Side-chain substitutions in a minibinder against ribosome-binding factor A

The site on ribosome-binding factor A from Leptospira borgpetersenii serovar Hardjo-bovis poses a problem of mixed chemistry. Its helices, strand and loops present nonpolar side chains among hydroxyls, backbone groups and charges, so a binder must cover the greasy surface without leaving buried polar atoms unpaired. The binder examined here has 85 residues and meets the site with two helices and the loop between them. All structures are modeled, and every effect on binding is a prediction drawn from them, not a measurement.

Target sequence: MNPIRRRKIEAEAVRTVAMMILSGKVKDPRVHMVSVHRAEISEDGKNMKVFVTAICTDKKKLKVLSGLNSAAGLFQTTLSGKLGLRITPRMQFLWDEEYIQSLDESLRLTRKPTSAD

Starting binder sequence: SREEEIERTKKKMREALKENAELMREIAEATAILLRLNKPIDSLTGEEREELSENYWRLFRVFQRIPKVVKIILRAQERLRELRA

The two are predicted to dock like this:
């Protein structure tokens, strides 16, 4: 898959998942608190990882991931329909651990003087 | 010169730290709105749905920026350690 097509599919996947969360199509009552950050499609186009975090939600993140993964078929079908994909990628929802680390560092830098001071 | 590079790096770090603080304020503001509107979408007015969507995408944009700003700060800290060693 060429890089331009890959980025286009990944960007549309993020937008599609976010729009479906906002429209209330996912039954988990905390869906407004899920942020969709990025997607990674495999080279053969058969699999997609969708990376998310929970906005201000600590305790229920495994339950939220389980709900999103249980709804993966709805997201996959909607995306394939929008892009006219011949092969529908299987979606797996994962926590964006890289982002969580960045957010923690951002919070630390907000509260503590740095060497720039 | 070495002193000029130190001063440029300090300025870049201060600007990134200022942006980082602004991003944290944006998160606090948008999160408060999302929490207030955290109820079934069918129960929201049209105006409330617009507010929800606006602040959801506001946070999306802020979240995309955070890793980049943090990287700028951390690289500047490392550069200052090199220049001062």
């Amino acid at each position: 898959m060429n890089p331009i097509r890959r980025r286009k599919i990944e960007a549309e996947a993020v937008r599609t998942v976010a729009m479906m969360i906002l429209s209330g199509k996912v039954k988990d009552p905390r869906v407004h608190m899920v942020s969709v950050h990025r997607a990674e499609i495999s080279e053969d186009g058969k699999n997609m990882k969708v990376f998310v975090t929970a906005i201000c939600t600590d305790k229920k993140k495994l339950k939220v991931l389980s709900g999103l993964n249980s709804a993966a078929g709805l997201f996959q079908t909607t995306l394939s329909g929008k892009l006219g994909l011949r092969i529908t990628p299987r979606m797996q929802f994962l926590w964006d651990e890289e982002y969580i680390q960045s957010l923690d560092e951002s919070l630390r830098l907000t509260r503590k003087p740095t060497s720039a001071d | 010169s070495r002193e000029e590079e130190i001063e440029r790096t300090k300025k870049k770090m201060r600007e990134a730290l200022k942006e980082n603080a602004e991003l944290m304020r944006e998160i606090a503001e948008a999160t408060a709105i999302l929490l207030r509107l955290n109820k079934p979408i069918d129960s929201l007015t049209g105006e409330e749905r617009e507010e929800l969507s606006e602040n959801y995408w506001r946070l999306f944009r802020v979240f995309q920026r955070i890793p980049k700003v943090v990287k700028i700060i951390l690289r500047a800290q490392e550069r200052l350690r090199e220049l001062r060693a």

Each mutant is made from the best binder so far, called the reference, and is compared with it.

L52F, applied to the starting binder, yields a tighter predicted binder of the target. In the binder's second helix, L52 rests against target L22. Phenylalanine keeps that contact and also reaches target M33, so the larger ring probably helps by bridging these nonpolar side chains. Elsewhere, the backbone of binder F63 gains a hydrogen bond to target Y99, and binder I66 loses contact with target S102. This mutant becomes the reference.

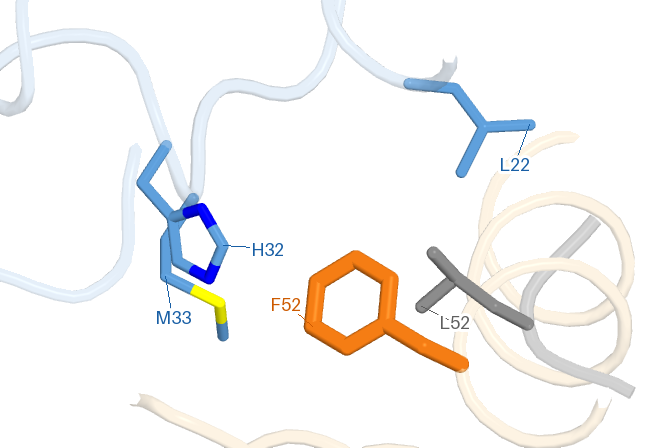
L52F beside target L22, H32 and M33, with the old side chain in gray, the new one in orange and target residues in blue. Throughout, dashed lines are the polar contacts of just the one model drawn; only those that persist from model to model count as bonds in the text.

I41N on the binder sends predicted binding sharply down from the reference. I41, in the binder's loop, only grazes target L22, S23 and G24, yet the asparagine mutant cannot be placed reliably on the target. Such light contacts do not explain the loss, although isoleucine may help hold the loop in shape. I41 is retained.

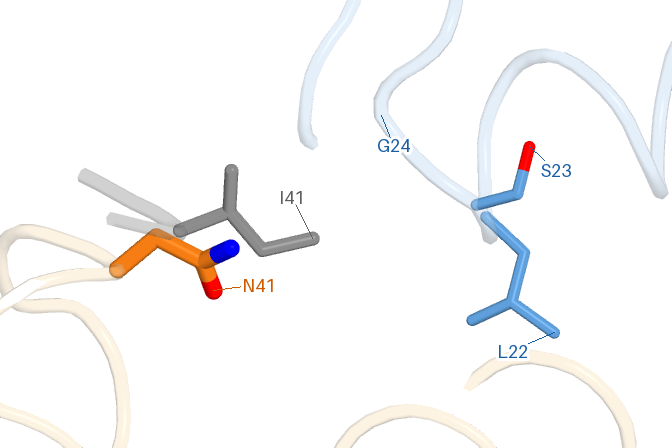
I41N overlaid on the reference pose, near target L22, S23 and G24.

There is reason to expect that V70T makes binding to the target weaker. V70, in the binder's second helix, lies against target E105 and S106, whereas threonine touches only E105. The hydrogen bond from the binder's F63 backbone to target Y99 also disappears. The two side chains are similar in shape, which suggests that a methyl suits this packed position better than a hydroxyl. The reference keeps valine.

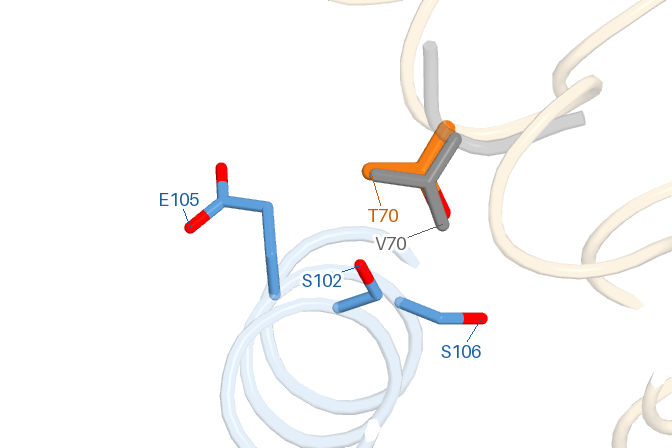
V70T with target S102, E105 and S106.

The complex formed by the target and the binder bearing L34K is likely far looser than with the reference. L34, in the binder's first helix, sits against target M33, and the lysine mutant has no dependable bound arrangement. A charge is probably costly to bury against methionine. The substitution is dropped.

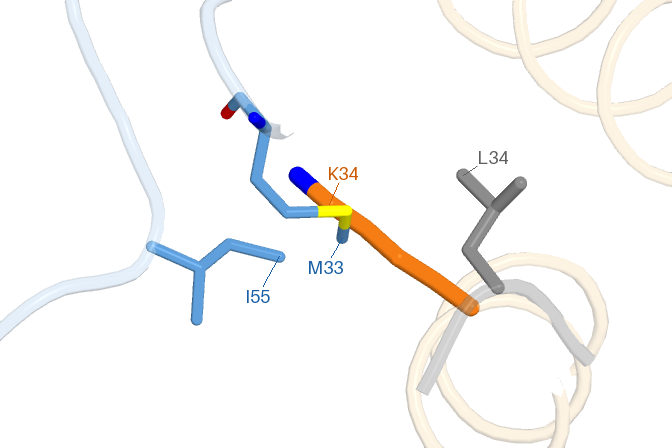
L34K superimposed on the reference pose, beside target M33 and I55.

F52M yields a much looser predicted binder. Binder F52 spans target L22 and M33, but with methionine the binder's placement becomes uncertain. Nonpolar character alone appears insufficient, perhaps because a flexible chain lacks the ring's broad, rigid face. F52 stays.

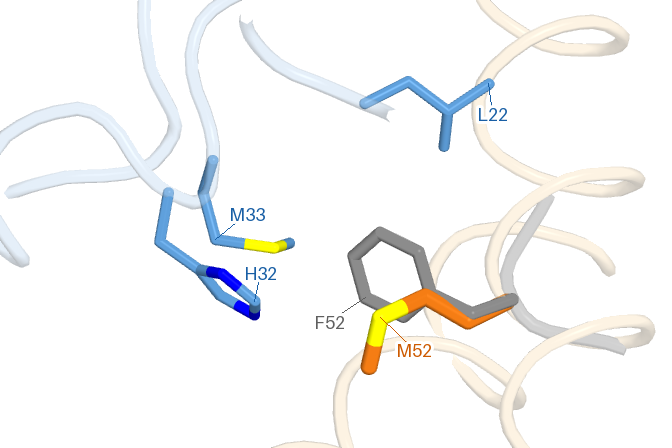
F52M laid onto the reference pose, with target L22, H32 and M33.

N38D leaves computed binding about level with the reference. N38, in the binder's loop, brushes target H32 and M33, while aspartate forms a hydrogen bond to H32. Binder M24, Y56 and I66 gain contacts with target L103, I55 and S102, respectively, and the F63 backbone loses its bond to target Y99. These changes bring no evident net benefit, and the reference is unchanged.

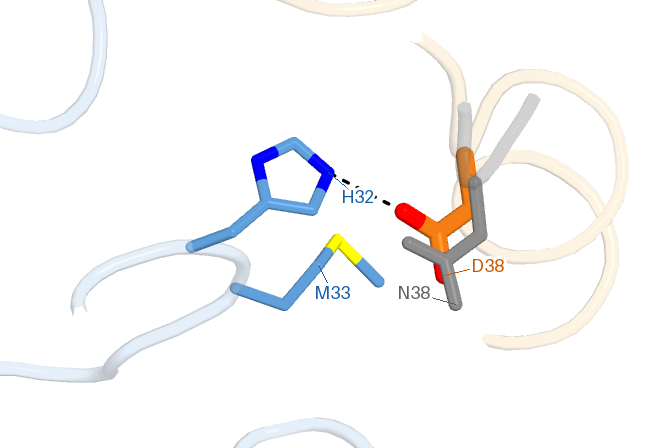
N38D next to target H32 and M33.

F52T is expected to make binding far weaker. Threonine removes the binder's ring from target L22 and M33, and no reliable complex emerges. It is probably too short and polar to cover this patch, where phenylalanine fares better than leucine, methionine or threonine. The reference again keeps F52.

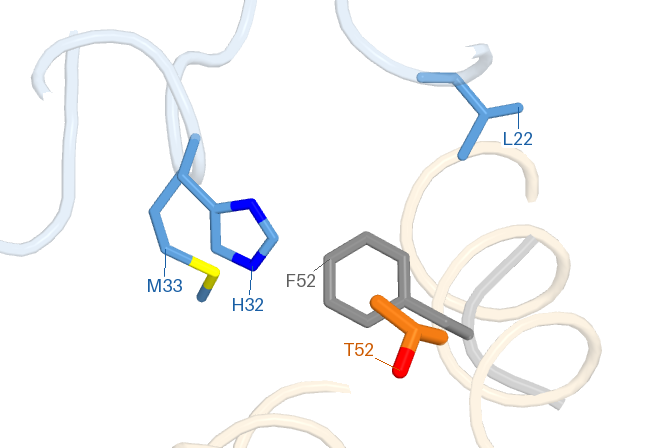
F52T overlaid on the reference pose, with target L22, H32 and M33.

The complex with the binder bearing W57F is likely looser than the reference complex. W57, in the binder's second helix, covers target A18, M19 and L22. The smaller phenylalanine keeps M19 and L22 but misses A18, suggesting that the reach of the indole matters. Binder I41 gains a contact with target H32, and the F63 backbone bond to target Y99 is lost. Tryptophan is retained.

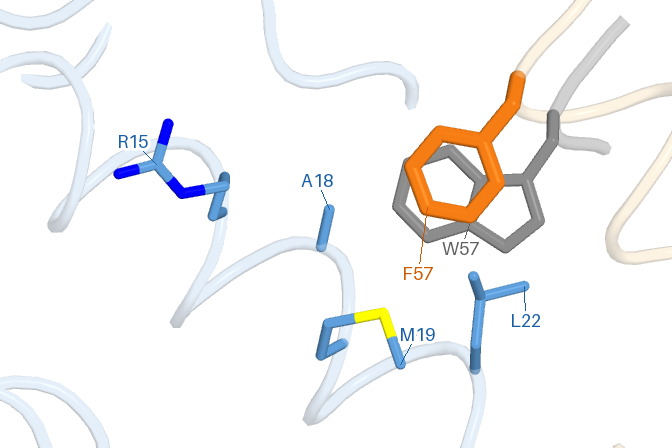
W57F against target R15, A18, M19 and L22.

M13R, applied to the reference, yields a far tighter predicted binder. M13, in the binder's first helix, touches target A116, whereas arginine forms a salt bridge with D117 at the end of the target chain. Charge pairing is a plausible source of the gain, though packing also grows elsewhere: binder L34 and Y56 meet target I55, and binder L35 meets target C56. The F63 backbone bond to target Y99 is lost here too, so it seems dispensable. This mutant, carrying L52F and M13R, becomes the reference.

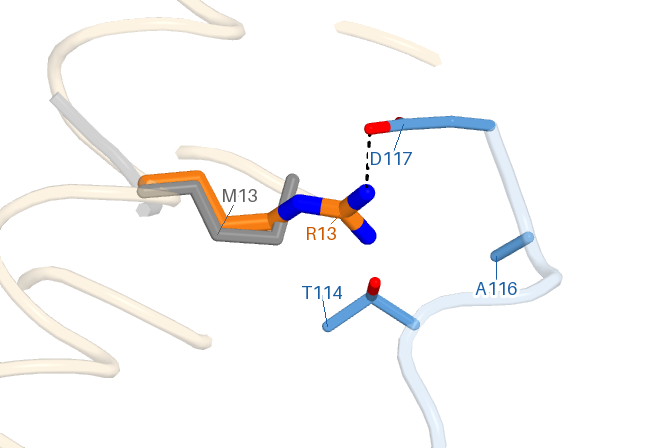
M13R near target T114, A116 and D117.

With S53E on the binder, predicted binding stays essentially flat. Serine and glutamate at this second-helix position both touch target L22, and the added carboxylate gains no partner on the target. It may simply remain in water. The substitution is not carried forward.

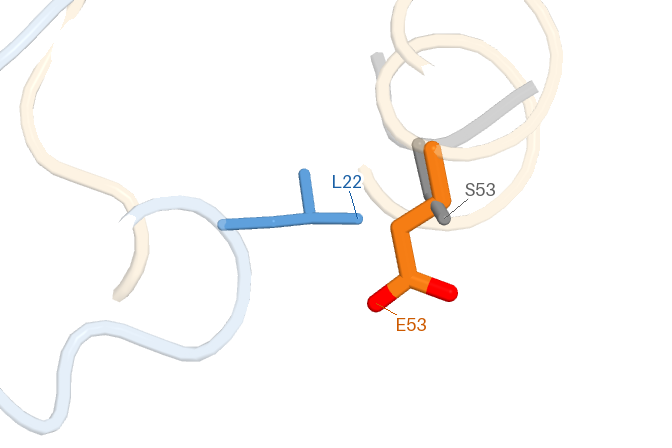
S53E beside target L22.

There is reason to expect that W57F, now made in the reference containing R13, weakens binding. Phenylalanine again keeps target M19 and L22 and gives up A18. No other contact changes this time, which strengthens the inference that tryptophan's wider coverage of the target helix is what counts. W57 stays.

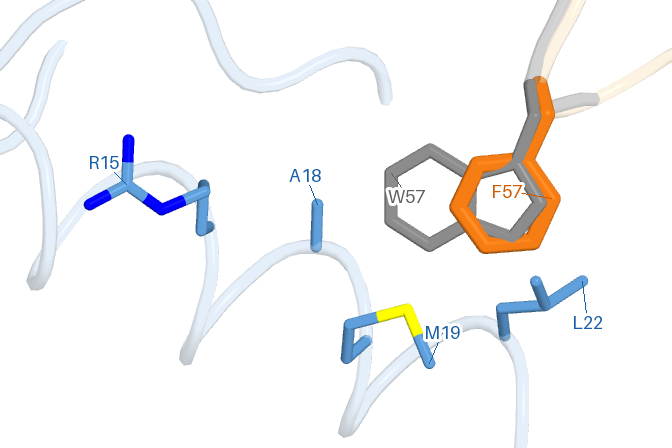
W57F in the binder carrying R13, with target R15, A18, M19 and L22.

The complex formed with the N20Y mutant is likely much looser than with the reference. N20, in the binder's first helix, fits against target S106 and hydrogen-bonds to its backbone and side chain, as well as to target T110. With tyrosine, the binding geometry is unresolved. The bulky ring probably cannot fit this space or reproduce the bonds of a compact amide. N20 is kept.

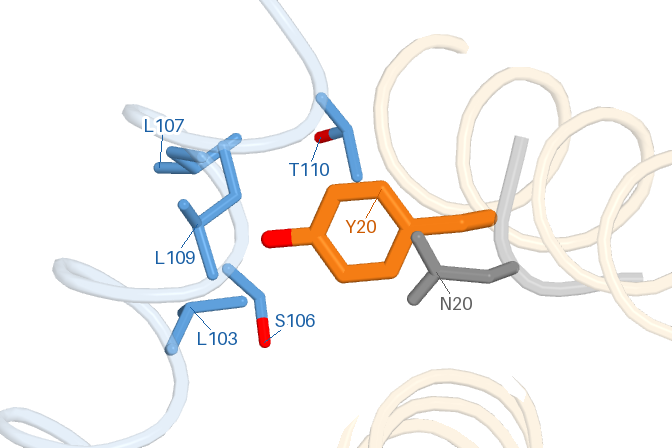
N20Y superimposed on the reference pose, among target L103, S106, L107, L109 and T110.

M24F yields a far looser binder in the prediction. M24, a turn along the binder helix from N20, contacts target L107 and T110. Phenylalanine keeps L107 but exchanges T110 for L103 and S106, while binder Y56 loses target A18. The ring finds surface to touch, so the contacts alone do not account for so large a loss. It may disturb a fit to which methionine can adapt. The reference retains M24.

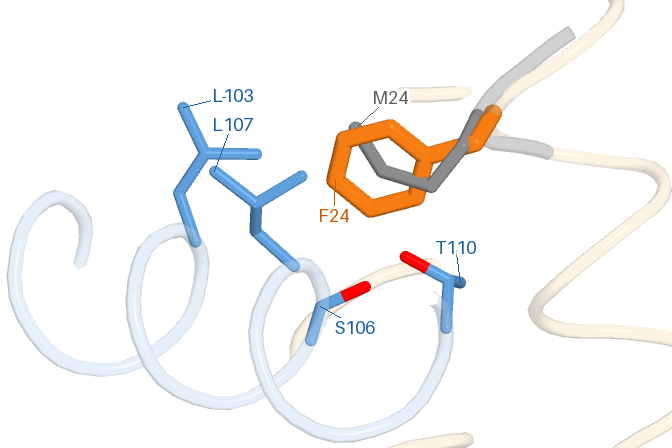
M24F with target L103, S106, L107 and T110.

R13K on the binder leaves predicted binding about the same. Lysine preserves the salt bridge to target D117, which suggests that positive charge matters more here than the particular shape of arginine. R13 remains in the reference.

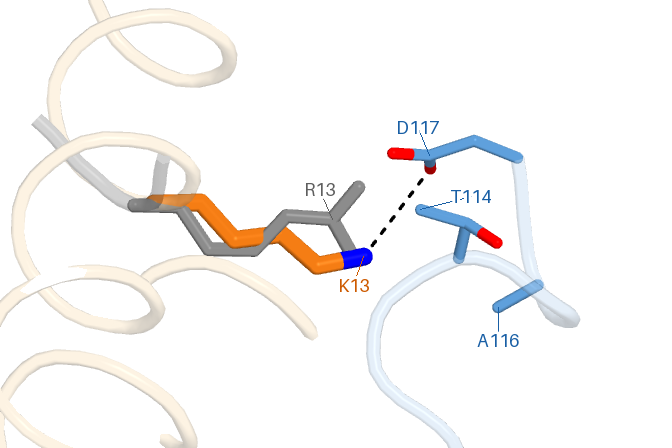
R13K near target T114, A116 and D117.

F63N can be expected to make binding stronger. F63, in the binder's second helix, lies against target S35, H37 and Y99, all of which carry polar groups. Asparagine stays in contact with H37 and Y99 and forms hydrogen bonds to S35 and Y99, probably satisfying hydroxyls that the phenyl ring could only cover. Binder N38 also gains contact with target M33, while binder P67 loses target Y99. F63N joins L52F and M13R in the reference.

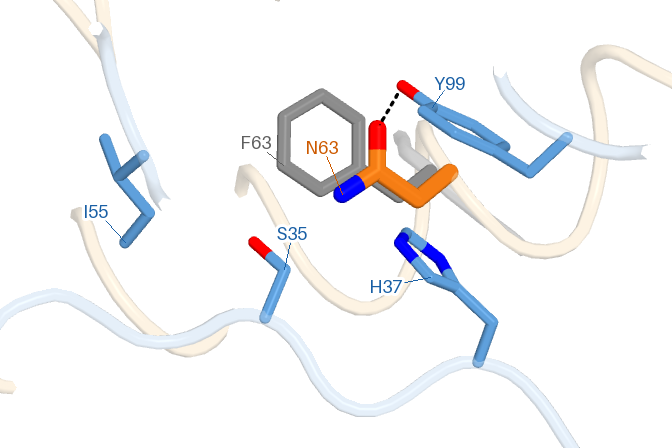
F63N among target S35, H37, I55 and Y99.

The complex with the binder bearing A21L is likely about as tight as the reference complex. Alanine and leucine at this first-helix position both merely skim target T110, so the extra bulk apparently adds little to the interface. A21 is retained.

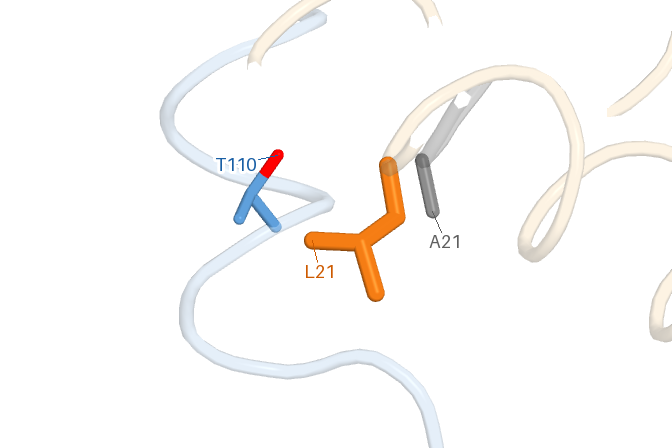
A21L beside target T110.

The best design of the series carries M13R, L52F and F63N. Its predicted binding is far better than that of the starting binder, and its interface is modeled with confidence.

Final binder sequence: SREEEIERTKKKRREALKENAELMREIAEATAILLRLNKPIDSLTGEEREEFSENYWRLFRVNQRIPKVVKIILRAQERLRELRA

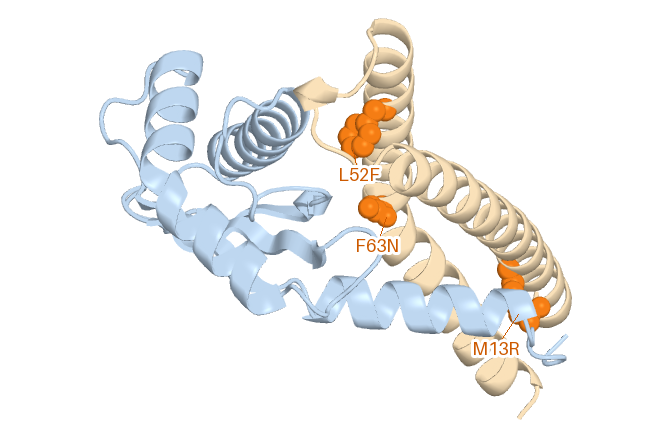
The whole final complex, with the target in pale blue, the binder in pale orange and the side chains changed by M13R, L52F and F63N as orange spheres.

The predictions favor a binder that covers the nonpolar surface around target A18, M19, L22 and M33 with aromatic side chains. Binder F52 bridges L22 and M33, and binder W57 reaches A18 where phenylalanine does not. Binder Y56 and F60 extend this face, with Y56 also bonding to the backbone of target V34, although neither position is varied here. Among the other residues compared, the binder does best with leucine at 34, isoleucine at 41, valine at 70 and flexible methionine at 24.

Polar side chains are favored where they have matching partners: asparagine at binder position 20 for target S106 and T110, asparagine at 63 for target S35 and Y99, and arginine or lysine at 13 for target D117. Binder positions 21, 38 and 53 accept the substitutions tried without clear benefit. The predictions argue against polar or charged replacements at 34, 41 and 70, against giving up the ring at 52 or shrinking it at 57, and against placing aromatic bulk at 20, 24 or 63.